# Designing an antibody Fv against an Actinoplanes DNA-binding protein

The target is a DNA-binding protein from Actinoplanes: MGSRFVGAREIERWFGVSRQRVQQLIARPDWPAPCAVLAMGKIWLHEDIAAWAAEHRPELTPDDDPDDSGRPGA

The starting Fv, numbered sequentially along each chain, with HC (heavy) or LC (light) distinguishing its residues from the target's, is: VH: QVQLQQSGPELVKPGASVKISCKASGYTITRRIVSWVKQRPGEGPEWIGRIYPPSGNISSTGKFKDKATLTADKSSNTAYIHLSSLTSEDSAVYFCARGSEKSAIAYWGQGTTLTVSS VL: DIQMTQSPASLSASVGEAVTITCRLSENVDDELAWYQQKQGKSPQLLVYRASNLAEGVPSRFSGSGSGTQFSLKINSLQPEDFGTYYCQHHYLSPHTFGGGTKLEIK

Predicted complex (target, then binder):
Amino acid sequence: MGSRFVGAREIERWFGVSRQRVQQLIARPDWPAPCAVLAMGKIWLHEDIAAWAAEHRPELTPDDDPDDSGRPGA
Amino acid sequence: QVQLQQSGPELVKPGASVKISCKASGYTITRRIVSWVKQRPGEGPEWIGRIYPPSGNISSTGKFKDKATLTADKSSNTAYIHLSSLTSEDSAVYFCARGSEKSAIAYWGQGTTLTVSS
Amino acid sequence: DIQMTQSPASLSASVGEAVTITCRLSENVDDELAWYQQKQGKSPQLLVYRASNLAEGVPSRFSGSGSGTQFSLKINSLQPEDFGTYYCQHHYLSPHTFGGGTKLEIK
């Protein structure tokens, strides 16, 4: 039961990369559209970011063992 | 070892539909994209699209948007491409390919030959 | 769509020689470019991912380089099993187009 929503800080922790690197990824033309835009920042669906990573940067979200399909790597 | 086994060759008439299967073994089809590629005789590969099976998220080439439908069934560990309104231009070998932890496309199925007789 | 120009379209070389194949793109794809080898009647096989990383089991005589809009695949000391067709593909923006191919033949 991971979070269904992620902001930039959650993506930093998830991918294990710096804040600056996350901002570079978010700026990509192919980066998923946010599901919400709050005064505090943009919010994405976890599954949209996971699909993007599997397509473009699978090394940032390594697969878990088959015993827990669908959960993101931490 | 990861293996993708595709369904056998198809011979169909114009106007028909076909569904090609791609069964994964050695791993589940979760967290990895499955890509589909068309290759006509004597030509290079042509990317059709990909599906992310956990969510069903699809990205595809515009020319295939109304031609090809990508699905995945987690319970049978199988991805599918459904091709509709077939013409002789759809005659080709169709490949599925699966991502890995390192690459978006790493393992390829053996290909499925589709022949649409005019 | 990102346009891809792969060159040369065909190439003849002898066993033991070195060859270089290039792929130029109309737009910056960062390092999201892969190289494949395809033998007649077979599926493509991944050689290089993310511009310069060798796939598992690929001999070290293969190397990839480049970023942005120009990429190269180099094969040092060609072996008989290296003949076939080579393709680049980007994974940056949809559609993930393939290059037109380079057919490598024995001289």

Every structure and binding outcome described here is a computed prediction, not a measurement.

## Trial 1: HC p.Tyr52Lys and p.Ala104His

Problem: What do lysine in CDR-H2 and histidine in CDR-H3 do?

Solution: The modelled interaction gets much weaker. Originally, HC Tyr52 rests on target Ala50, Ala51 and Ala54, and HC Ala104 on Glu55. Lysine may suit that nonpolar helical patch poorly, and histidine may crowd Glu55, but the variant cannot be placed reliably. The starting design remains the current lead.

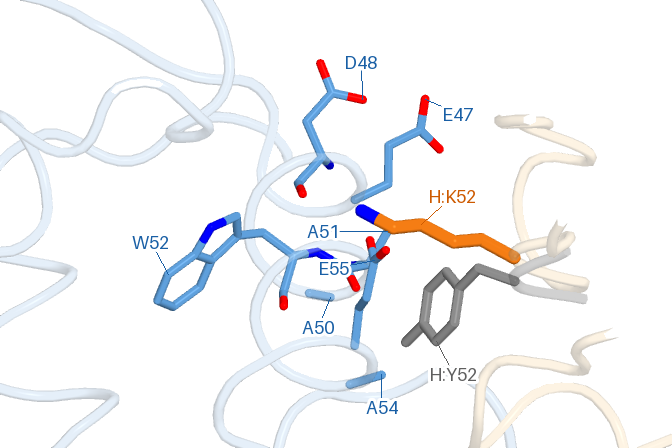
HC p.Tyr52Lys overlaid on the earlier pose near Ala50, Ala51 and Ala54, with the old side chain gray, the new orange and target residues blue. Throughout, dashed lines are the polar contacts of just the one model drawn; the text counts only contacts that most of the models share.

## Trial 2: HC p.Arg32Val and p.Arg50Met, LC p.Glu32Lys

Problem: What follows from removing two positive charges and reversing a negative one?

Solution: A much weaker modelled interaction results, with no dependable pose. In the current lead, salt bridges join HC Arg32 to target Asp63, HC Arg50 to Glu55, and LC Glu32 to Arg28. None of the replacements can keep its pairing, which plausibly explains the decline.

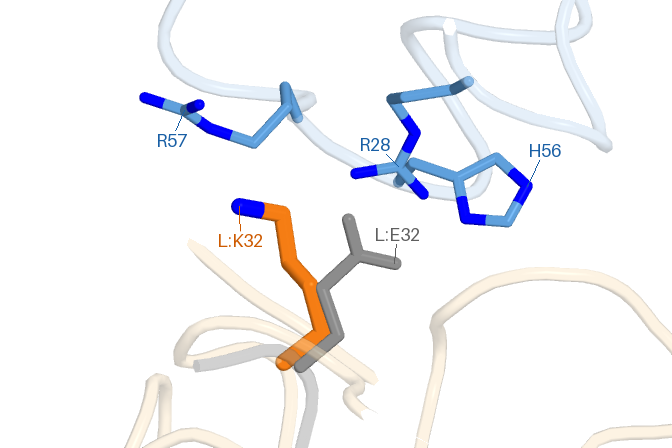
LC p.Glu32Lys overlaid on the earlier pose near target Arg28, His56 and Arg57.

## Trial 3: HC p.Thr30Ser, p.Glu101Leu and p.Lys102Gly

Problem: How does removing charges from CDR-H3 while trimming CDR-H1 fare?

Solution: It weakens the modelled interaction. HC Glu101 originally hydrogen-bonds to target Glu59, backbone to backbone, while HC Thr30 grazes Asp63 and HC Lys102 grazes Pro58. The new contacts are uncertain, though glycine might loosen the loop.

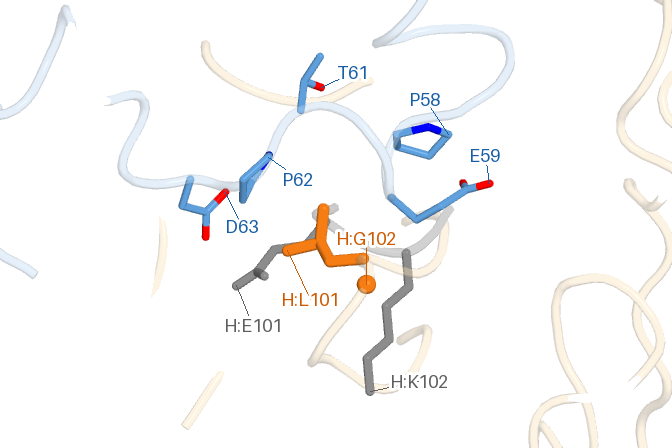
HC p.Glu101Leu and p.Lys102Gly near target Pro58 and Glu59.

## Trial 4: HC p.Arg31Asn, p.Asn57Ser and p.Lys102Tyr

Problem: What does this substitution in each heavy-chain loop add up to?

Solution: The modelled interaction stays about the same. In a shifted pose, HC Asn31 only brushes target Asp64 where arginine lay against Asp63, and HC Ser57 loses Ala51. HC Arg32 trades its Asp63 salt bridge for a hydrogen bond to the Thr61 backbone. HC Tyr102 settles against Glu59, perhaps offsetting the losses. The substitutions are not kept.

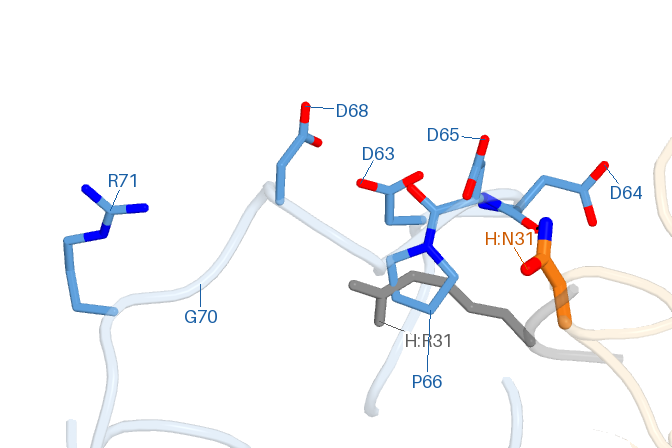
HC p.Arg31Asn near target Asp63 and Asp64.

## Trial 5: HC p.Ala104Ser, LC p.Tyr92Pro

Problem: What happens with serine in CDR-H3 and proline in CDR-L3?

Solution: The modelled interaction weakens sharply, leaving no trustworthy pose. LC Tyr92 normally lies against target Arg28 and Pro29, and HC Ala104 against Glu55. Proline removes a broad aromatic surface and constrains the backbone, either of which could matter.

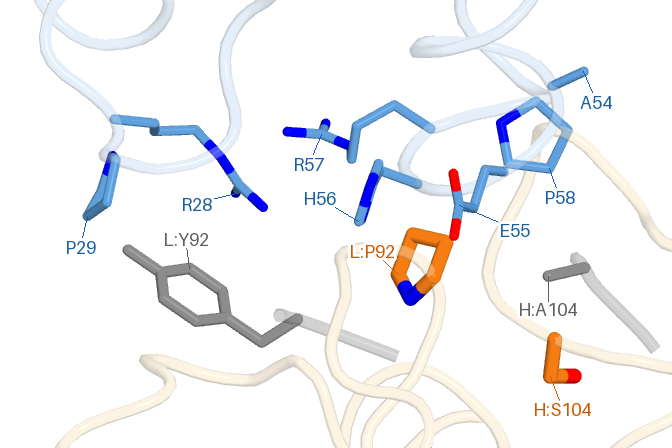
LC p.Tyr92Pro and HC p.Ala104Ser overlaid on the earlier pose near target Arg28, Pro29 and Glu55.

## Trial 6: HC p.Arg31Asn, p.Tyr52Trp and p.Ser100Pro

Problem: How do asparagine, tryptophan and proline sit in the heavy-chain loops?

Solution: Together they make the modelled interaction far weaker. They replace HC Arg31 against target Asp63, HC Tyr52 on the alanine patch and HC Ser100 beside Pro58. An oversized ring or a stiffened CDR-H3 could be responsible, but the pose is too uncertain to tell.

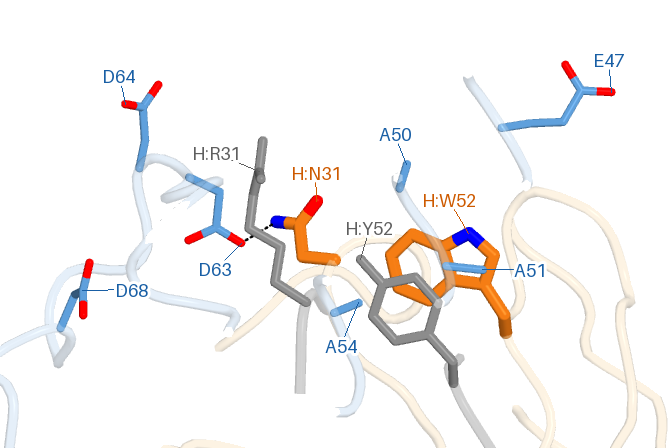
HC p.Arg31Asn and p.Tyr52Trp near target Ala51, Ala54 and Asp63.

## Trial 7: HC p.Arg32Lys and p.Ser103Gly

Problem: What is the effect of these charge-preserving substitutions in CDR-H1 and CDR-H3?

Solution: The modelled interaction gets weaker, and no reliable pose emerges. HC Arg32 originally pairs with target Asp63, while HC Ser103 skims Pro58. Lysine may not reproduce the geometry of arginine's forked tip, and glycine may add unhelpful flexibility.

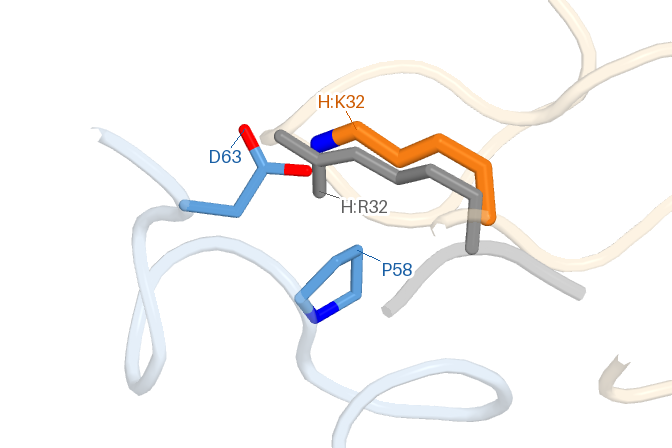
HC p.Arg32Lys near target Pro58 and Asp63.

## Trial 8: HC p.Arg31Pro and p.Arg50Ser

Problem: What if these CDR-H1 and CDR-H2 arginines become neutral?

Solution: The result is a weaker modelled interaction. The pose moves, with HC Pro31 just reaching target His56 and HC Ser50 just reaching Pro29. The salt bridges from HC Arg50 to Glu55 and HC Arg32 to Asp63 disappear, and new packing of LC Arg50 against Glu59 apparently cannot compensate.

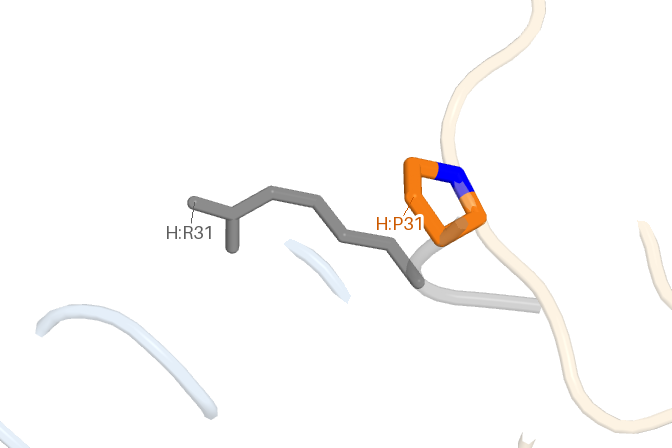
HC p.Arg31Pro, with the old binder overlaid on the new pose and no target residue close enough to draw.

## Trial 9: LC p.Arg50Thr and p.Tyr92Val

Problem: How do short, branched side chains fare in CDR-L2 and CDR-L3?

Solution: The modelled interaction becomes much weaker, with no clear placement. Threonine removes the like-charge pairing of LC Arg50 with target Arg57, but also its salt bridge to Glu59. Valine probably covers Arg28 and Pro29 less well than LC Tyr92.

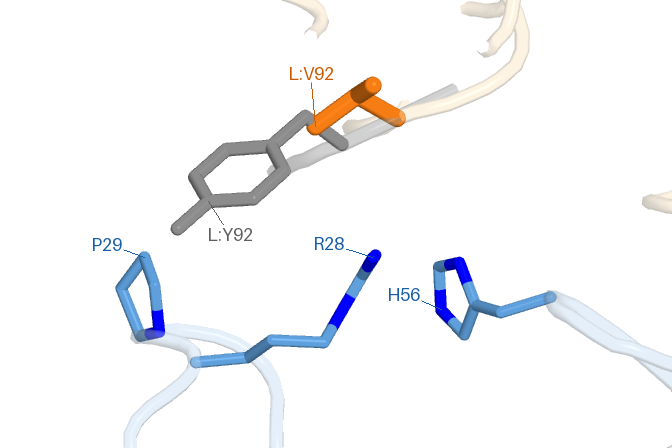
LC p.Tyr92Val near target Arg28, Pro29 and His56.

## Trial 10: HC p.Tyr52Asn, LC p.Tyr92Phe

Problem: What if one tyrosine loses its ring and another its hydroxyl?

Solution: This greatly weakens the modelled interaction and leaves the new contacts unresolved. Phenylalanine keeps a ring that could meet target Arg28 and Pro29, whereas asparagine offers the alanine patch little nonpolar surface. The HC substitution is the likelier cause, though neither is tested alone.

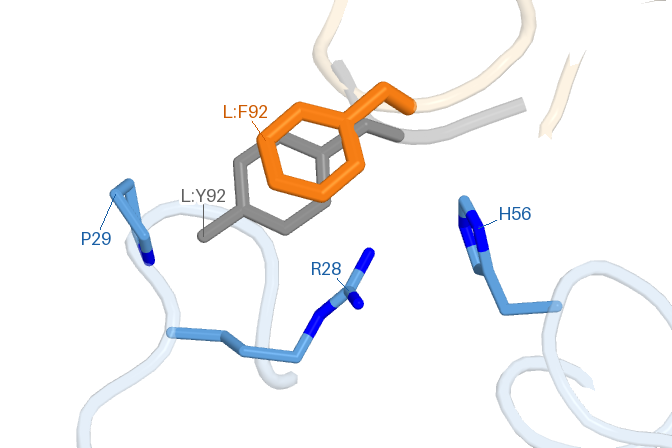
LC p.Tyr92Phe near target Arg28, Pro29 and His56.

## Trial 11: HC p.Glu101Ser and p.Ser103Thr

Problem: What do these small hydroxyl-bearing residues do in CDR-H3?

Solution: The modelled interaction gets stronger. The pose shifts, and HC Ser101 hydrogen-bonds to target Asp67, where glutamate had a backbone bond to Glu59. HC Thr103 still only grazes Pro58, and LC Glu32 loses its packing against His56. Removing a negative charge beside this acidic loop may ease repulsion, with serine's small size helping it fit. Both substitutions enter the current lead.

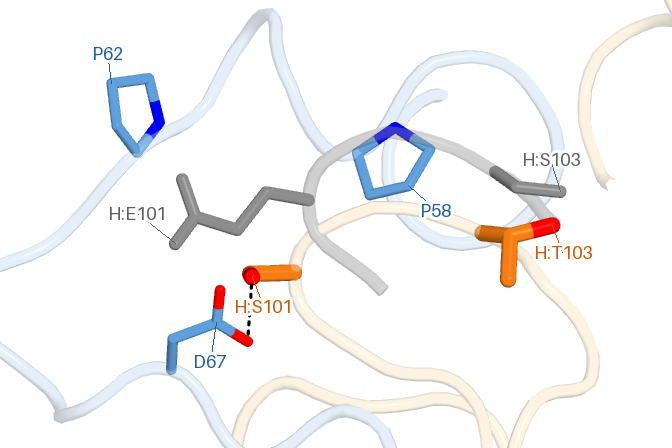
HC p.Glu101Ser and p.Ser103Thr near target Pro58, Pro62 and Asp67.

## Trial 12: HC p.Ser100Asn, LC p.His91Tyr and p.Leu93Lys

Problem: What comes of changing CDR-H3 and CDR-L3 together in this way?

Solution: A stronger modelled interaction follows, and this variant becomes the current lead. HC Asn100 adds a glancing contact with target Asp67 to those with Pro58 and Asp68. LC Tyr91 keeps the backbone hydrogen bond to His56. LC Lys93 lies against Pro29 and Asp30 as leucine did, and its charge may better suit the aspartate. Elsewhere, HC Tyr27 gains packing against Pro66, and the LC Ser94 backbone bonds to Asp30. No single substitution can be credited.

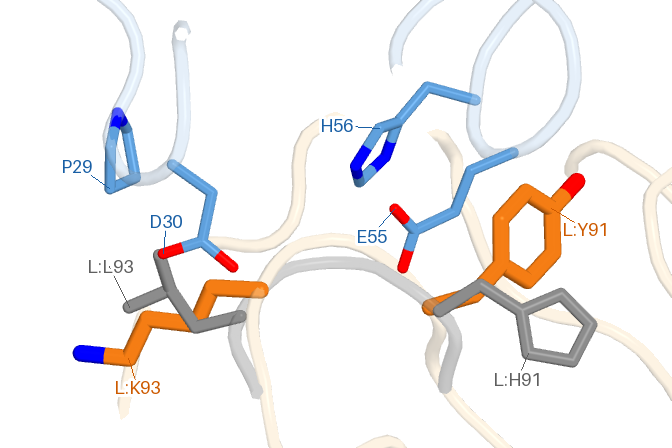
LC p.Leu93Lys and p.His91Tyr near target Pro29, Asp30 and His56.

## Trial 13: HC p.Tyr27Val and p.Asn57Tyr, LC p.Glu32Pro

Problem: How does the current lead respond to these CDR-H1, CDR-H2 and CDR-L1 substitutions?

Solution: Its modelled interaction gets far weaker, without a credible pose. Valine may lose the hold of HC Tyr27 on target Pro66 and Asp67, and tyrosine may crowd Ala51 where HC Asn57 fits. Proline cannot supply the salt bridge from LC Glu32 to Arg28 or its hydrogen bond to His56.

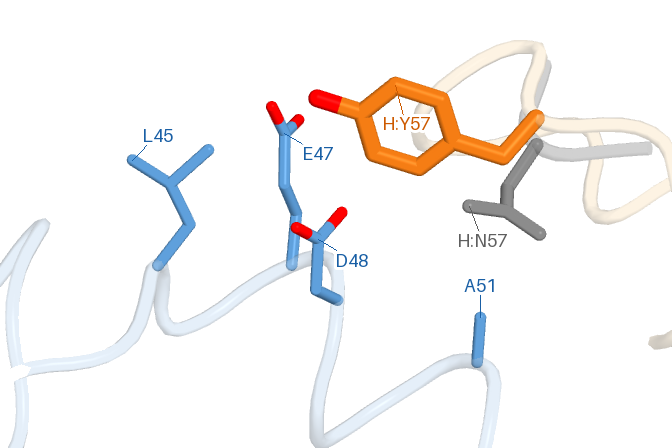
HC p.Asn57Tyr overlaid on the earlier pose near target Glu47, Asp48 and Ala51.

## Trial 14: HC p.Thr30Ser, p.Ser101Lys and p.Lys102Tyr

Problem: What happens when CDR-H3 gains bulk and CDR-H1 loses a methyl group?

Solution: The modelled interaction is much weaker, and its geometry is uncertain. In the current lead, HC Ser101 hydrogen-bonds to target Asp68 and, backbone to backbone, to Glu59. HC Lys102 only skims the target, and HC Thr30 has no lasting contact. The larger residues may fit poorly, even though lysine's charge complements the acidic loop.

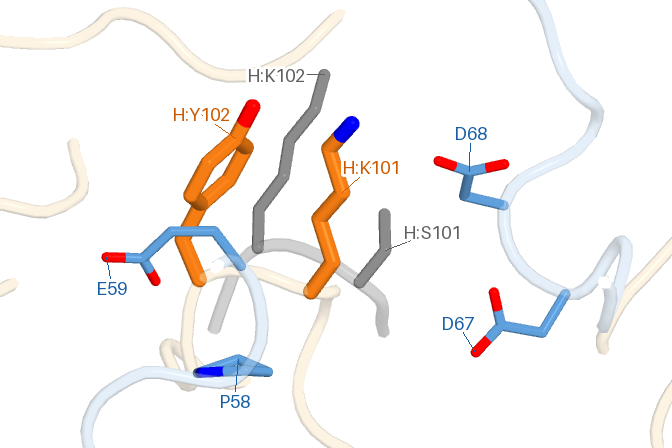
HC p.Ser101Lys and p.Lys102Tyr overlaid on the earlier pose near target Glu59, Asp67 and Asp68.

## Trial 15: HC p.Ile33Glu and p.Tyr52Pro

Problem: How do glutamate in CDR-H1 and proline in CDR-H2 fare?

Solution: They weaken the modelled interaction severely, and the variant has no settled pose. HC Ile33 normally rests on target Ala54 and Glu55, so glutamate there probably meets repulsion. Proline also removes the aromatic ring that covers the alanine patch.

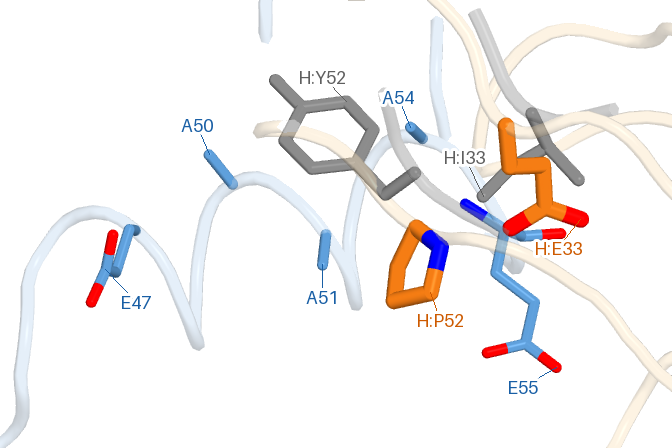
HC p.Tyr52Pro and p.Ile33Glu overlaid on the earlier pose near target Ala51, Ala54 and Glu55.

## Trial 16: HC p.Ser101Gly and p.Ala104Ser

Problem: What if CDR-H3 loses a hydroxyl at one site and gains one at another?

Solution: The modelled interaction is essentially unchanged, so the current lead stays. HC Gly101 bonds to target Glu59 and Asp68 through its backbone, and HC Ser104 still meets Glu55. A new salt bridge from HC Arg31 to Asp65 may offset the lost contacts of HC Tyr27 with Pro66 and HC Tyr107 with Asp67. Tolerance of HC Ser104 here suggests that LC Pro92 is the greater liability in trial 5.

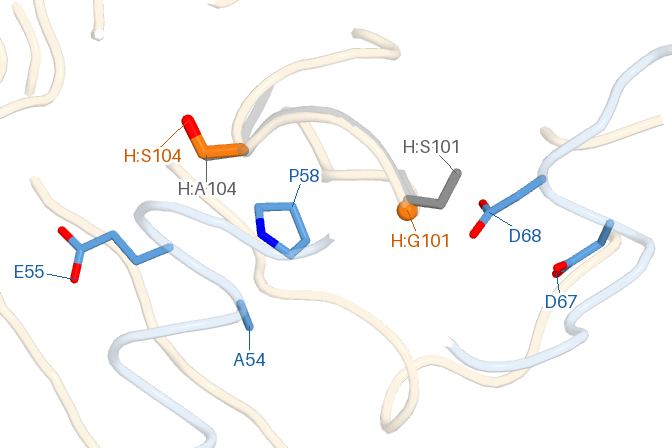
HC p.Ser101Gly and p.Ala104Ser near target Glu55, Asp67 and Asp68.

## Trial 17: HC p.Ser101Tyr, LC p.Tyr91Ser

Problem: What does exchanging serine and tyrosine between CDR-H3 and CDR-L3 do?

Solution: It leaves the modelled interaction weaker. HC Tyr101 bonds through its backbone to target Glu59 and Asp68 and leans on Asp68, while LC Ser91 keeps the backbone bond to His56. HC Tyr107 loses its hydrogen bond to the Asp67 backbone, but that also happens in trial 16, so the contacts do not explain the decline.

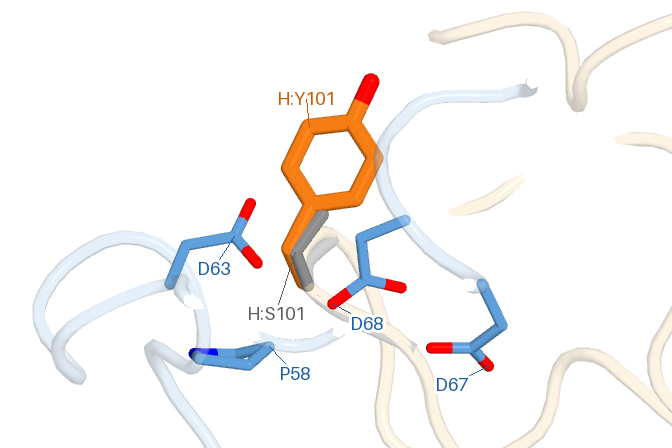
HC p.Ser101Tyr near target Pro58, Asp67 and Asp68.

## Trial 18: HC p.Tyr27Arg and p.Tyr52Asp

Problem: How do charged residues compare with these CDR-H1 and CDR-H2 tyrosines?

Solution: The modelled interaction gets weaker. HC Arg27 still lies against target Pro66 and Asp67, but HC Val2 and HC Tyr107 lose their contacts with Asp67. HC Asp52 keeps Ala51 and gives up Ala50 and Ala54, suggesting that a short, charged side chain covers this patch poorly.

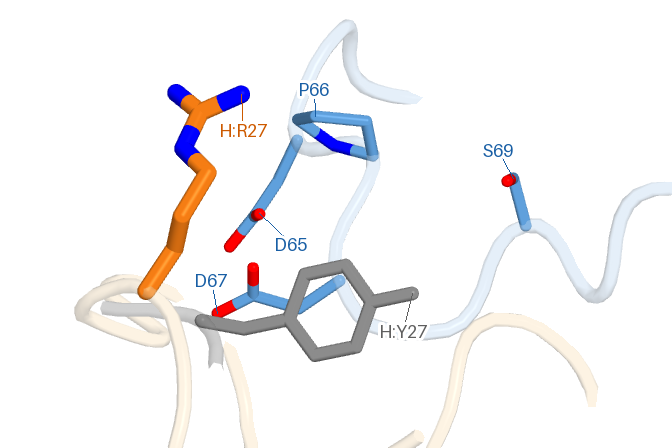
HC p.Tyr27Arg near target Pro66 and Asp67.

## The final design

The best design comes from trial 12 and carries HC p.Ser100Asn, p.Glu101Ser and p.Ser103Thr with LC p.His91Tyr and p.Leu93Lys. Its modelled interaction is much stronger than the starting design's, and its interface is predicted with moderate confidence.

Final sequence: VH: QVQLQQSGPELVKPGASVKISCKASGYTITRRIVSWVKQRPGEGPEWIGRIYPPSGNISSTGKFKDKATLTADKSSNTAYIHLSSLTSEDSAVYFCARGNSKTAIAYWGQGTTLTVSS VL: DIQMTQSPASLSASVGEAVTITCRLSENVDDELAWYQQKQGKSPQLLVYRASNLAEGVPSRFSGSGSGTQFSLKINSLQPEDFGTYYCQHYYKSPHTFGGGTKLEIK

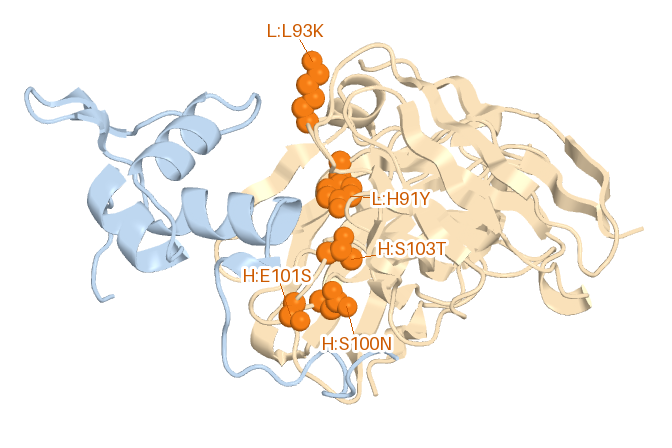
The final complex, with the target pale blue, the binder pale orange and side chains that differ from the start as orange spheres.

## What this target wants from a binder

Every trial combines substitutions, so preferences at single positions are inferences. On the target helix, the predictions favor HC Tyr52 and HC Ile33 covering the alanine patch, with HC Arg50, LC His96 and a small residue at HC 104 around Glu55.

Along the acidic stretch from Glu59 to Asp68, they favor arginines: LC Arg50 for Glu59, HC Arg31 and HC Arg32 for Asp63, and HC Arg32 and HC Arg98 for Asp67. HC Tyr27 adds packing at Pro66, and HC 101 does best small and uncharged, as serine or glycine.

Around target Arg28 to Asp30, they favor LC Asp30 and LC Glu32 opposite the arginine, the LC Tyr92 ring against Arg28 and Pro29, and possibly LC Lys93 beside the aspartate.

The predictions argue against removing the salt-bridge partners of Glu55, Glu59 or Arg28, replacing HC Arg32, HC Tyr52 or LC Tyr92, placing acid or bulk at HC 101, and introducing proline into the contacting loops.